Fitting a helical minibinder to a charged enzyme surface

Charged side chains are well solvated by water, so a binder that covers them must offer something in return while also fitting the nonpolar groups between them. That is the problem at this site on 2,5-diamino-6-(ribosylamino)-4(3H)-pyrimidinone 5'-phosphate reductase, where arginines and aspartates lie among leucine, valine and proline. The binder has 63 residues, arranged as two helices and a short tail. All structures here are models, and every stated effect on binding comes from a computed interface score rather than an experiment.

Target sequence: MHVHVNAAASLDGKLSSRRREQVTISGDDDFARVDEIRATADAVAVGVGTVLADDPHLTLDDPGLVAAREDRGDSPHPARVVADSRARTPTDARILDDAATTYLLVSEAAPGGRREALEAAGAELVVAGAERVSLPDAFDALEARGVDRLMVEGGGELIFSLFEAGLVDELTLYVGSLVIGGRDAPTLADGDGFVSDFPRLSLRDVERVDDGVLLTYDC

Starting binder: VSRDEVDEIMIALLEAYEALMKYMRKLLEESGGGDEEFEELIEEVKKAYRRILAYFFYKTDEY

This is the structural model for those sequences.
Amino acid sequence: MHVHVNAAASLDGKLSSRRREQVTISGDDDFARVDEIRATADAVAVGVGTVLADDPHLTLDDPGLVAAREDRGDSPHPARVVADSRARTPTDARILDDAATTYLLVSEAAPGGRREALEAAGAELVVAGAERVSLPDAFDALEARGVDRLMVEGGGELIFSLFEAGLVDELTLYVGSLVIGGRDAPTLADGDGFVSDFPRLSLRDVERVDDGVLLTYDC
Amino acid sequence: VSRDEVDEIMIALLEAYEALMKYMRKLLEESGGGDEEFEELIEEVKKAYRRILAYFFYKTDEY
Repeated sequence: MHVHVNAAASLDGKLSSRRREQVTISGDDDFARVDEIRATADAVAVGVGTVLADDPHLTLDDPGLVAAREDRGDSPHPARVVADSRARTPTDARILDDAATTYLLVSEAAPGGRREALEAAGAELVVAGAERVSLPDAFDALEARGVDRLMVEGGGELIFSLFEAGLVDELTLYVGSLVIGGRDAPTLADGDGFVSDFPRLSLRDVERVDDGVLLTYDC
Repeated sequence: VSRDEVDEIMIALLEAYEALMKYMRKLLEESGGGDEEFEELIEEVKKAYRRILAYFFYKTDEY
């Protein structure tokens, strides 16, 4: 499975404010680029924190991209993936509607009542790992279900864990021309952090997009 | 706040959220729908409560 991490950050490396409120970082050309990556993916993944804060639909907005997928025999929208170790996804989440298949990645620590409620709400559960989702095992299960290209949109706990597991193949980062600041504001990769054996990436491209910079890395 | 305390708080808040939203939407349906002011109030409650859930979630190292 090819795993593509995509994010937008401020010049000082923040994905949102310290209050976890959305901040517009990307311009119109970067948003269009992101929508094209989603359109070529088999699935789009977020962490449950994003579901709680933003209630995203994670479907394609551009009818031209939907039509292009259907013309090649694909579903109108990519599958949606939520990393949700303890089943915190609300049953009324927009991401659970019938617009696309939704995979919920849970651990054994997720309460049985929550799992049942989420299945009834339309989720397909992938159970992997004891306390936290085992991302290697969950991704093997997604690949077995036909997910060959996965786009990951965040957040920092999920992205750090993907690097820790060595699961990232490609990274694109849009750097916006703003400063957010905040000691507790989310960054591209959070979690426990590396203290040695820092993952190294290979720079593929640097491009000006809108008033910012797009960085492309291979892992 | 311990991991167990955060878990208990998250479960309670999530269950309360889902129950509240279920009954508010049921009240809207029983009034025939189309009450734009009540629909807006439901959305405001959802947004505020989701921020509470996110606030406590981000005190953990979960994903």

Each mutant is built on the running best, initially the starting binder, and compared with it.

1. M10A+R50E ranks far lower. In the starting binder, Met10 of helix 1 lies against the target's Arg88. Arg50 of helix 2 forms salt bridges with the target's Asp55 and Asp92 and hydrogen-bonds to its Val51 backbone. The mutant cannot be placed reliably. Glutamate would face like charges and alanine offers less surface, so either substitution could be responsible.

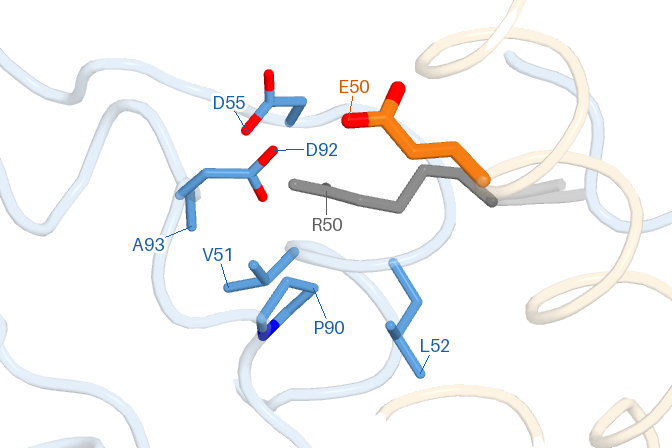
R50E near the target's Val51, Asp55, Pro90 and Asp92, with the old side chain gray, the new one orange and target residues blue. In every panel, a dashed line is a polar contact in that particular model; the description keeps to bonds found in a majority of the models.

2. L14P+K46H is expected to reduce affinity sharply. The binder's Leu14 rests on the target's Arg88, Pro90 and Arg114, whereas proline keeps no stable contact and, lacking an amide hydrogen, may distort helix 1. Histidine at binder position 46 only grazes the target, giving up lysine's salt bridge to Asp55. The two effects cannot be separated.

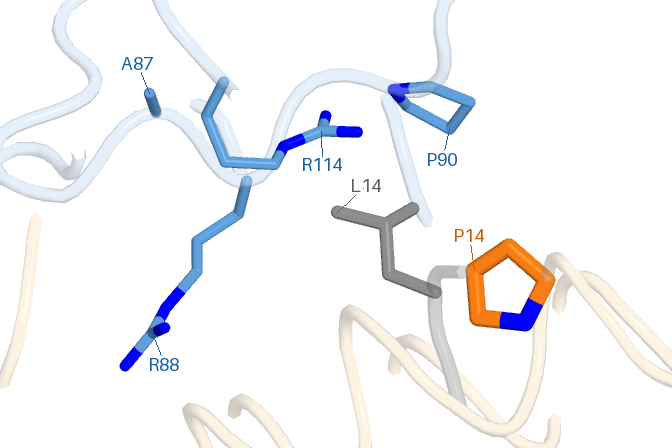
L14P beside the target's Arg88, Pro90 and Arg114.

3. R51H is inferior by the score. The binder's Arg51 pairs with the target's Glu21, but histidine, shorter and mostly neutral, finds no lasting partner. The missing salt bridge is a likely cause, although several contacts farther along the binder also disappear.

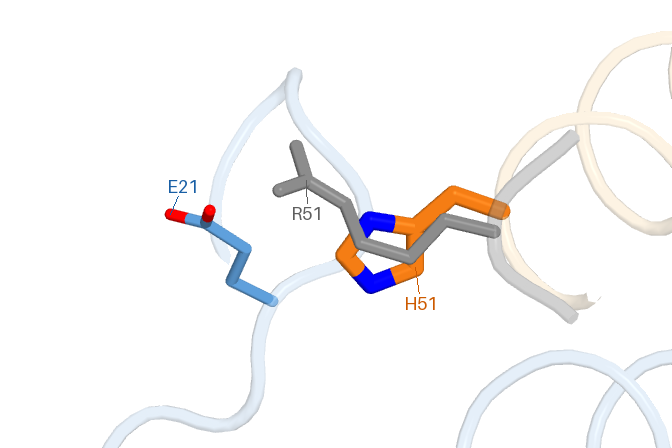
R51H and the target's Glu21.

4. E18K+R50K is expected to hurt badly. The binder's Glu18 hydrogen-bonds to both the side chain and backbone of the target's Thr91 and pairs with Arg114; lysine reverses that charge. At binder position 50, lysine keeps the charge but lacks arginine's broad hydrogen-bonding group. No dependable pose emerges to show which matters more.

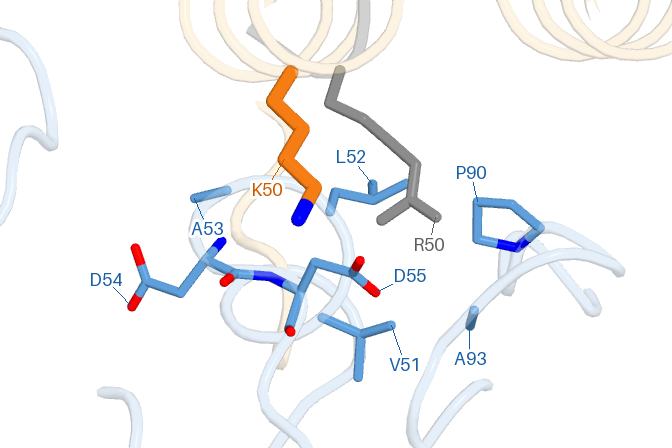
R50K, with the mutant laid onto the earlier design's pose, near the target's Val51, Asp55 and Pro90.

5. With E18I+R50W, the binder ranks lower. Its Ile18 touches the target's Asp92 in place of Thr91 and Arg114, while its Trp50 spreads over Val51, Leu52, Asp55, Pro90 and Ala93. The added nonpolar contact apparently fails to repay the hydrogen bonds and salt bridges lost at the two positions.

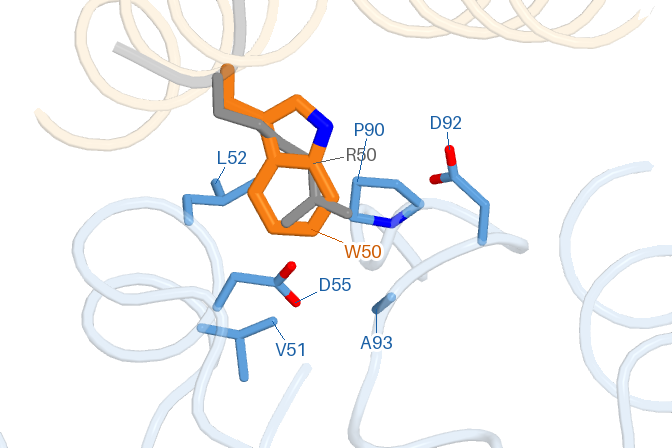
R50W among the target's Val51, Leu52, Asp55, Pro90 and Ala93.

6. D61P+E62P is expected to reduce affinity. In the binder's tail, Asp61 makes a backbone hydrogen bond with the target's Arg132, and Glu62 pairs with Arg88. Both interactions vanish, although Pro62 settles against the target's Arg132 and Glu157. Lost polar contacts or a more restricted backbone could explain the decline.

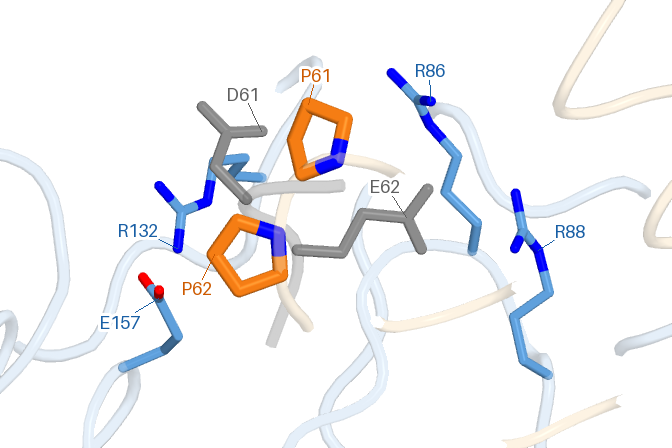
D61P+E62P near the target's Arg88, Arg132 and Glu157.

7. By the score, L53F+F57Y is inferior. The binder's Phe53 meets the target's Leu52 just as leucine does. Its Tyr57 retains phenylalanine's contacts with the target's Val48, Gly49 and Leu52 but loses Arg88. Both substitutions add bulk, so crowding around Leu52 is plausible.

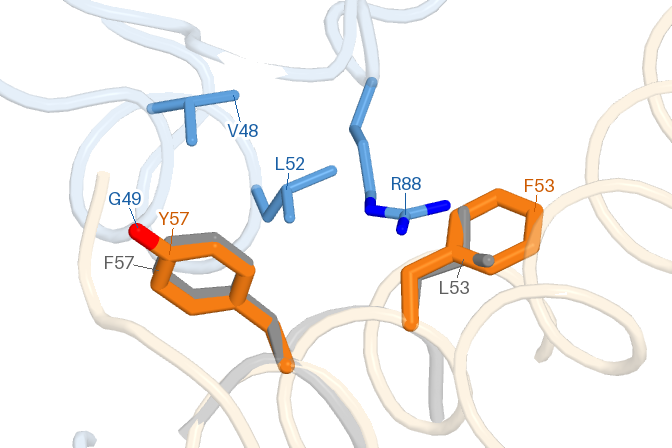
L53F+F57Y with the target's Val48, Gly49, Leu52 and Arg88.

8. E18M ranks much lower, and the model finds no convincing placement for it. Methionine is similar in length to glutamate but cannot reproduce its bonds to the target's Thr91 and Arg114. This lone substitution suggests that the binder's carboxylate is an anchor. Why mutant 5, which also lacks it, suffers less remains unclear.

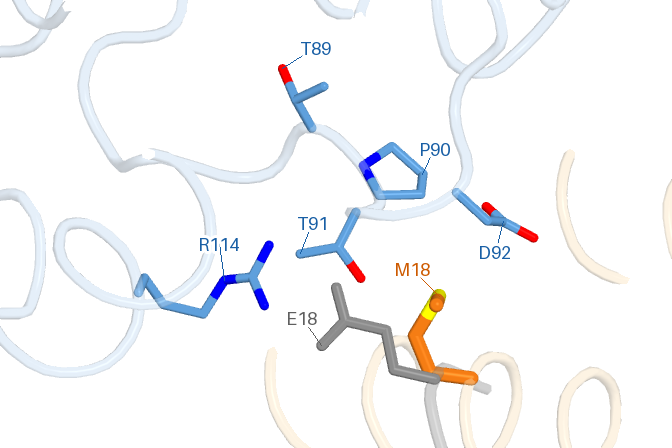
E18M beside the target's Thr91 and Arg114.

9. Y58E leaves the score essentially unchanged and is not kept. The binder's Tyr58 lies against the target's Arg20 and Gly49 and hydrogen-bonds to the backbone of Gly49 and Thr50. Glutamate keeps only the Arg20 contact but adds a salt bridge there, apparently an even exchange.

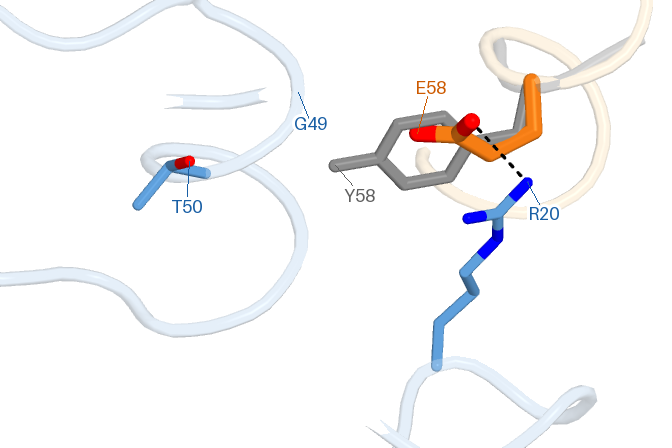
Y58E near the target's Arg20, Gly49 and Thr50.

10. I11F+T60L is expected to enhance affinity and becomes the running best. The binder's Ile11 only brushes the target's Arg88, whereas Phe11 reaches Arg86, Pro111 and Arg114. Aromatic rings suit such surroundings because they can lie against both proline and the flat ends of arginines. The binder's Leu60 adds a faint contact with Arg88 where threonine has none. Phe11 looks the larger contributor, but neither substitution is tested alone.

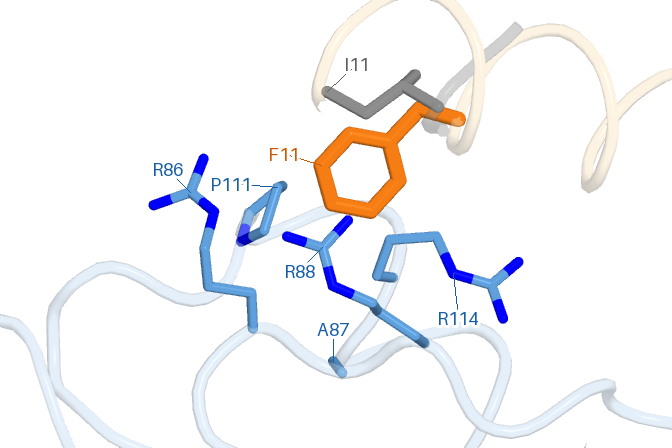
I11F among the target's Arg86, Arg88, Pro111 and Arg114.

11. F57H is expected to hurt. The binder's Phe57 covers the target's Val48, Gly49, Leu52 and Arg88. Histidine still touches Leu52 and hydrogen-bonds to Arg88, but leaves Val48 and Gly49. Reduced nonpolar coverage may contribute, though it need not be the whole explanation.

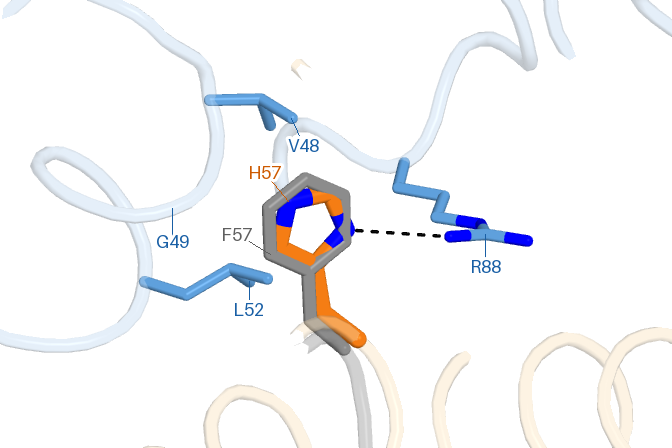
F57H with the target's Val48, Gly49, Leu52 and Arg88.

12. D7E+A54K ranks lower. The binder's Asp7 pairs with the target's Arg86 and Arg88, but Glu7 holds only Arg86. At binder position 54, alanine fits against the target's Leu52 and Ala53; lysine leaves Leu52 and reaches the Arg20 backbone. The salt bridge from binder Arg51 to target Glu21 also breaks, hinting that the long side chain disturbs helix 2.

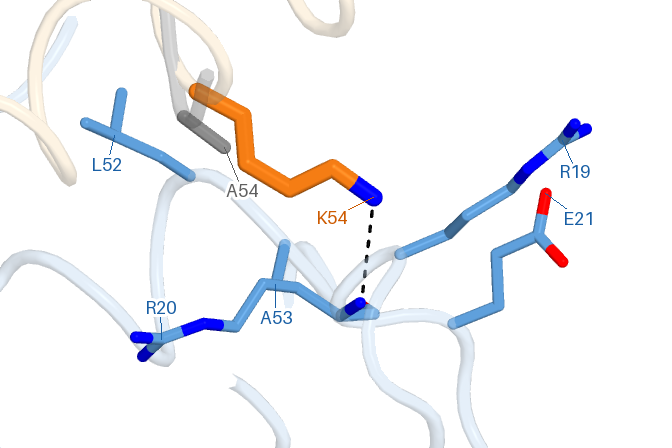
A54K near the target's Arg20, Glu21, Leu52 and Ala53.

13. I52V makes no appreciable difference to the score, and isoleucine stays. Neither side chain at this binder position maintains contact with the target, so removing a methyl group probably goes unnoticed at the interface.

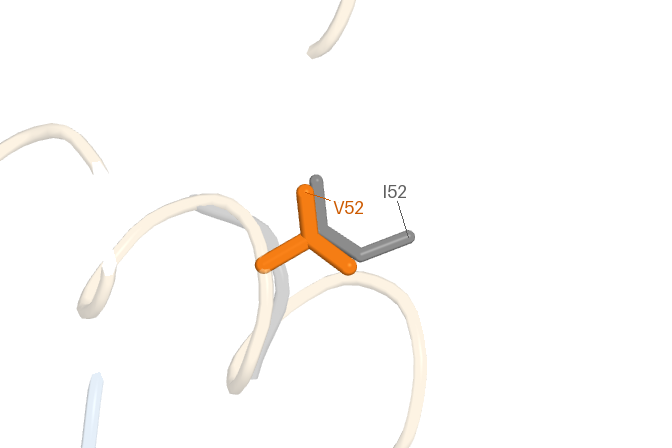
I52V, with no target residue close enough to be drawn.

14. Y58E, now in the binder carrying Phe11 and Leu60, again ranks about level and is not adopted. Tyrosine's packing and hydrogen bond at the target's Gly49 give way to a salt bridge with Arg20, and the two seem similar in value.

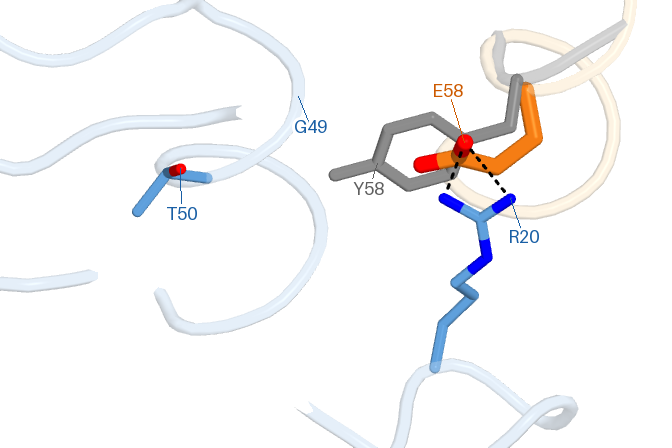
Y58E beside the target's Arg20, Gly49 and Thr50.

15. For D7E+F57N, predicted affinity is about the same, so the running best stands. The binder's Glu7 pairs with both Arg86 and Arg88 of the target, which points tentatively to Lys54 as the liability in mutant 12. The binder's Asn57 touches the target's Leu52 and hydrogen-bonds to Arg88, much as histidine does in mutant 11. These contacts do not explain the different outcomes: Glu7 may compensate, or the ring may be dispensable.

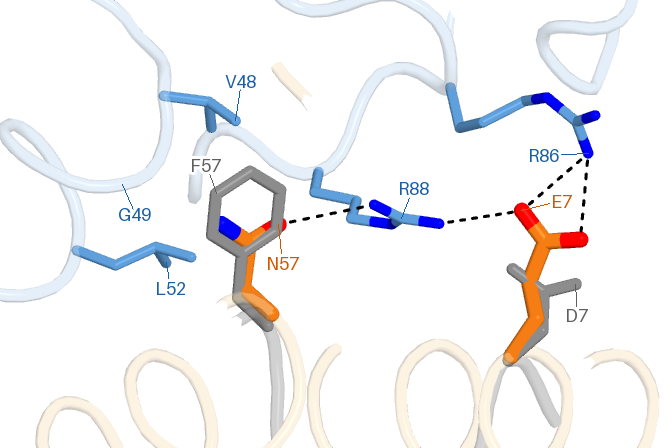
D7E+F57N with the target's Val48, Gly49, Leu52, Arg86 and Arg88.

16. E18K+R50K, repeated on the current running best, is far inferior by the score. This time the binder adopts a shifted pose, its Lys18 pairing with the target's Asp92 and its Lys50 with Asp54. The original bonds at both positions are gone, and the binder's Phe11 and Leu14 lose part of their packing. New salt bridges appear to be poor compensation when the surrounding fit is displaced.

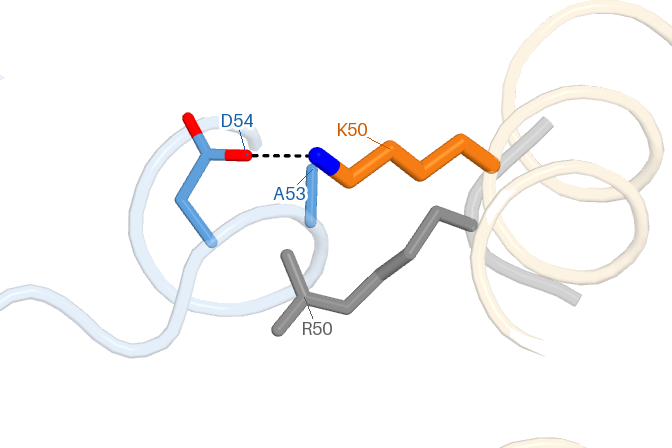
R50K, with the old binder laid onto the new pose, near the target's Ala53 and Asp54.

17. M10F is expected to help and is carried forward as the running best. Where the binder's methionine contacts only the target's Arg88, phenylalanine spans Arg88 and Leu52. The neighboring binder residue Phe11 now also lies against Arg88. The broad, rigid ring probably fills the space between the target's leucine and arginine more completely.

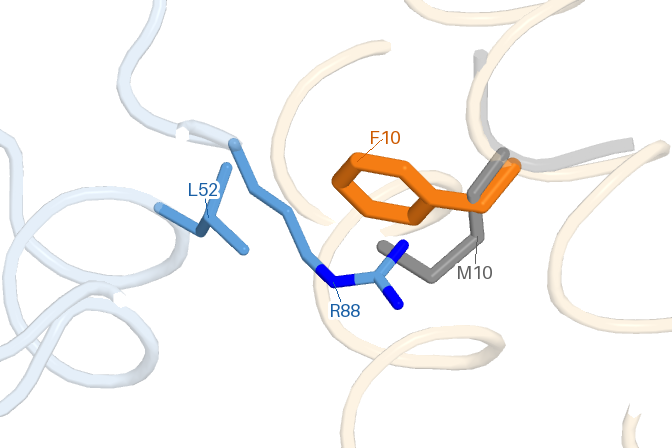
M10F with the target's Leu52 and Arg88.

18. Y58E on this Phe10 binder is neutral by the score, and tyrosine remains. Glutamate again forms a salt bridge with the target's Arg20 and relinquishes Gly49. The same result in three backgrounds suggests that either chemistry serves here.

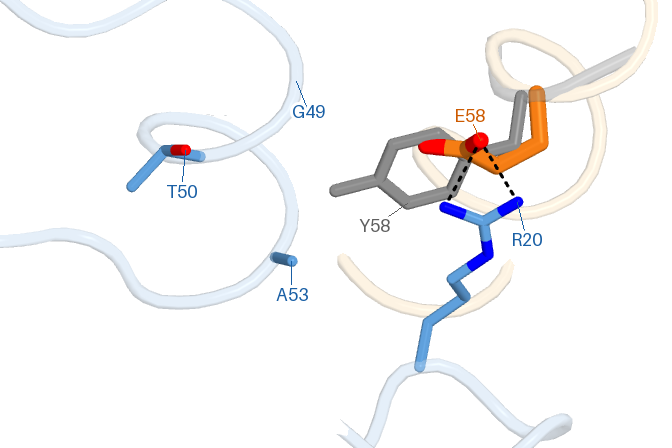
Y58E near the target's Arg20, Gly49, Thr50 and Ala53.

The best design overall is mutant 17, carrying M10F+I11F+T60L. It ranks far higher than the starting binder, and its interface is predicted with confidence.

Final binder: VSRDEVDEIFFALLEAYEALMKYMRKLLEESGGGDEEFEELIEEVKKAYRRILAYFFYKLDEY

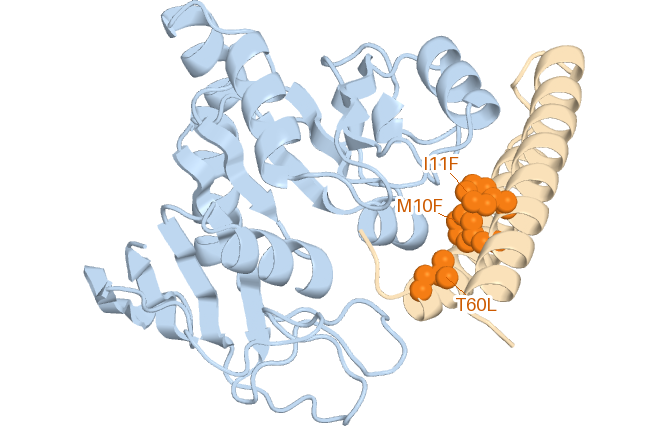
The whole final complex, with the target pale blue, the binder pale orange and the side chains that differ from the start as orange spheres.

The predictions favor a binder that adds aromatic packing while preserving its polar anchors. On binder helix 1, Phe10, Phe11 and Leu14 together cover the target's Leu52, Arg86, Arg88, Pro90, Pro111 and Arg114, so this arginine-rich patch welcomes large nonpolar side chains. Binder position 18 calls for a carboxylate facing the target's Thr91 and Arg114, and position 7 accepts either acid near Arg88.

On binder helix 2, the favored side chains are positive: Lys46, Arg50 and Arg51 face the target's Asp55, Asp92 and Glu21. Of these, only Arg51 is tested alone. A small residue seems to suit binder position 54, phenylalanine is a sound but perhaps replaceable choice at 57, and 58 takes tyrosine or glutamate. In the tail, the binder's Glu62 pairs with the target's Arg88, and the untested Tyr63 lies against Arg132, Val133, Leu135, Leu158 and Ser161.

The changes to avoid, according to these predictions, are removing or reversing the charges at binder positions 18, 50 and 51 and, on the evidence of paired substitutions, placing proline in helix 1 or the tail or adding bulk around positions 53, 54 and 57.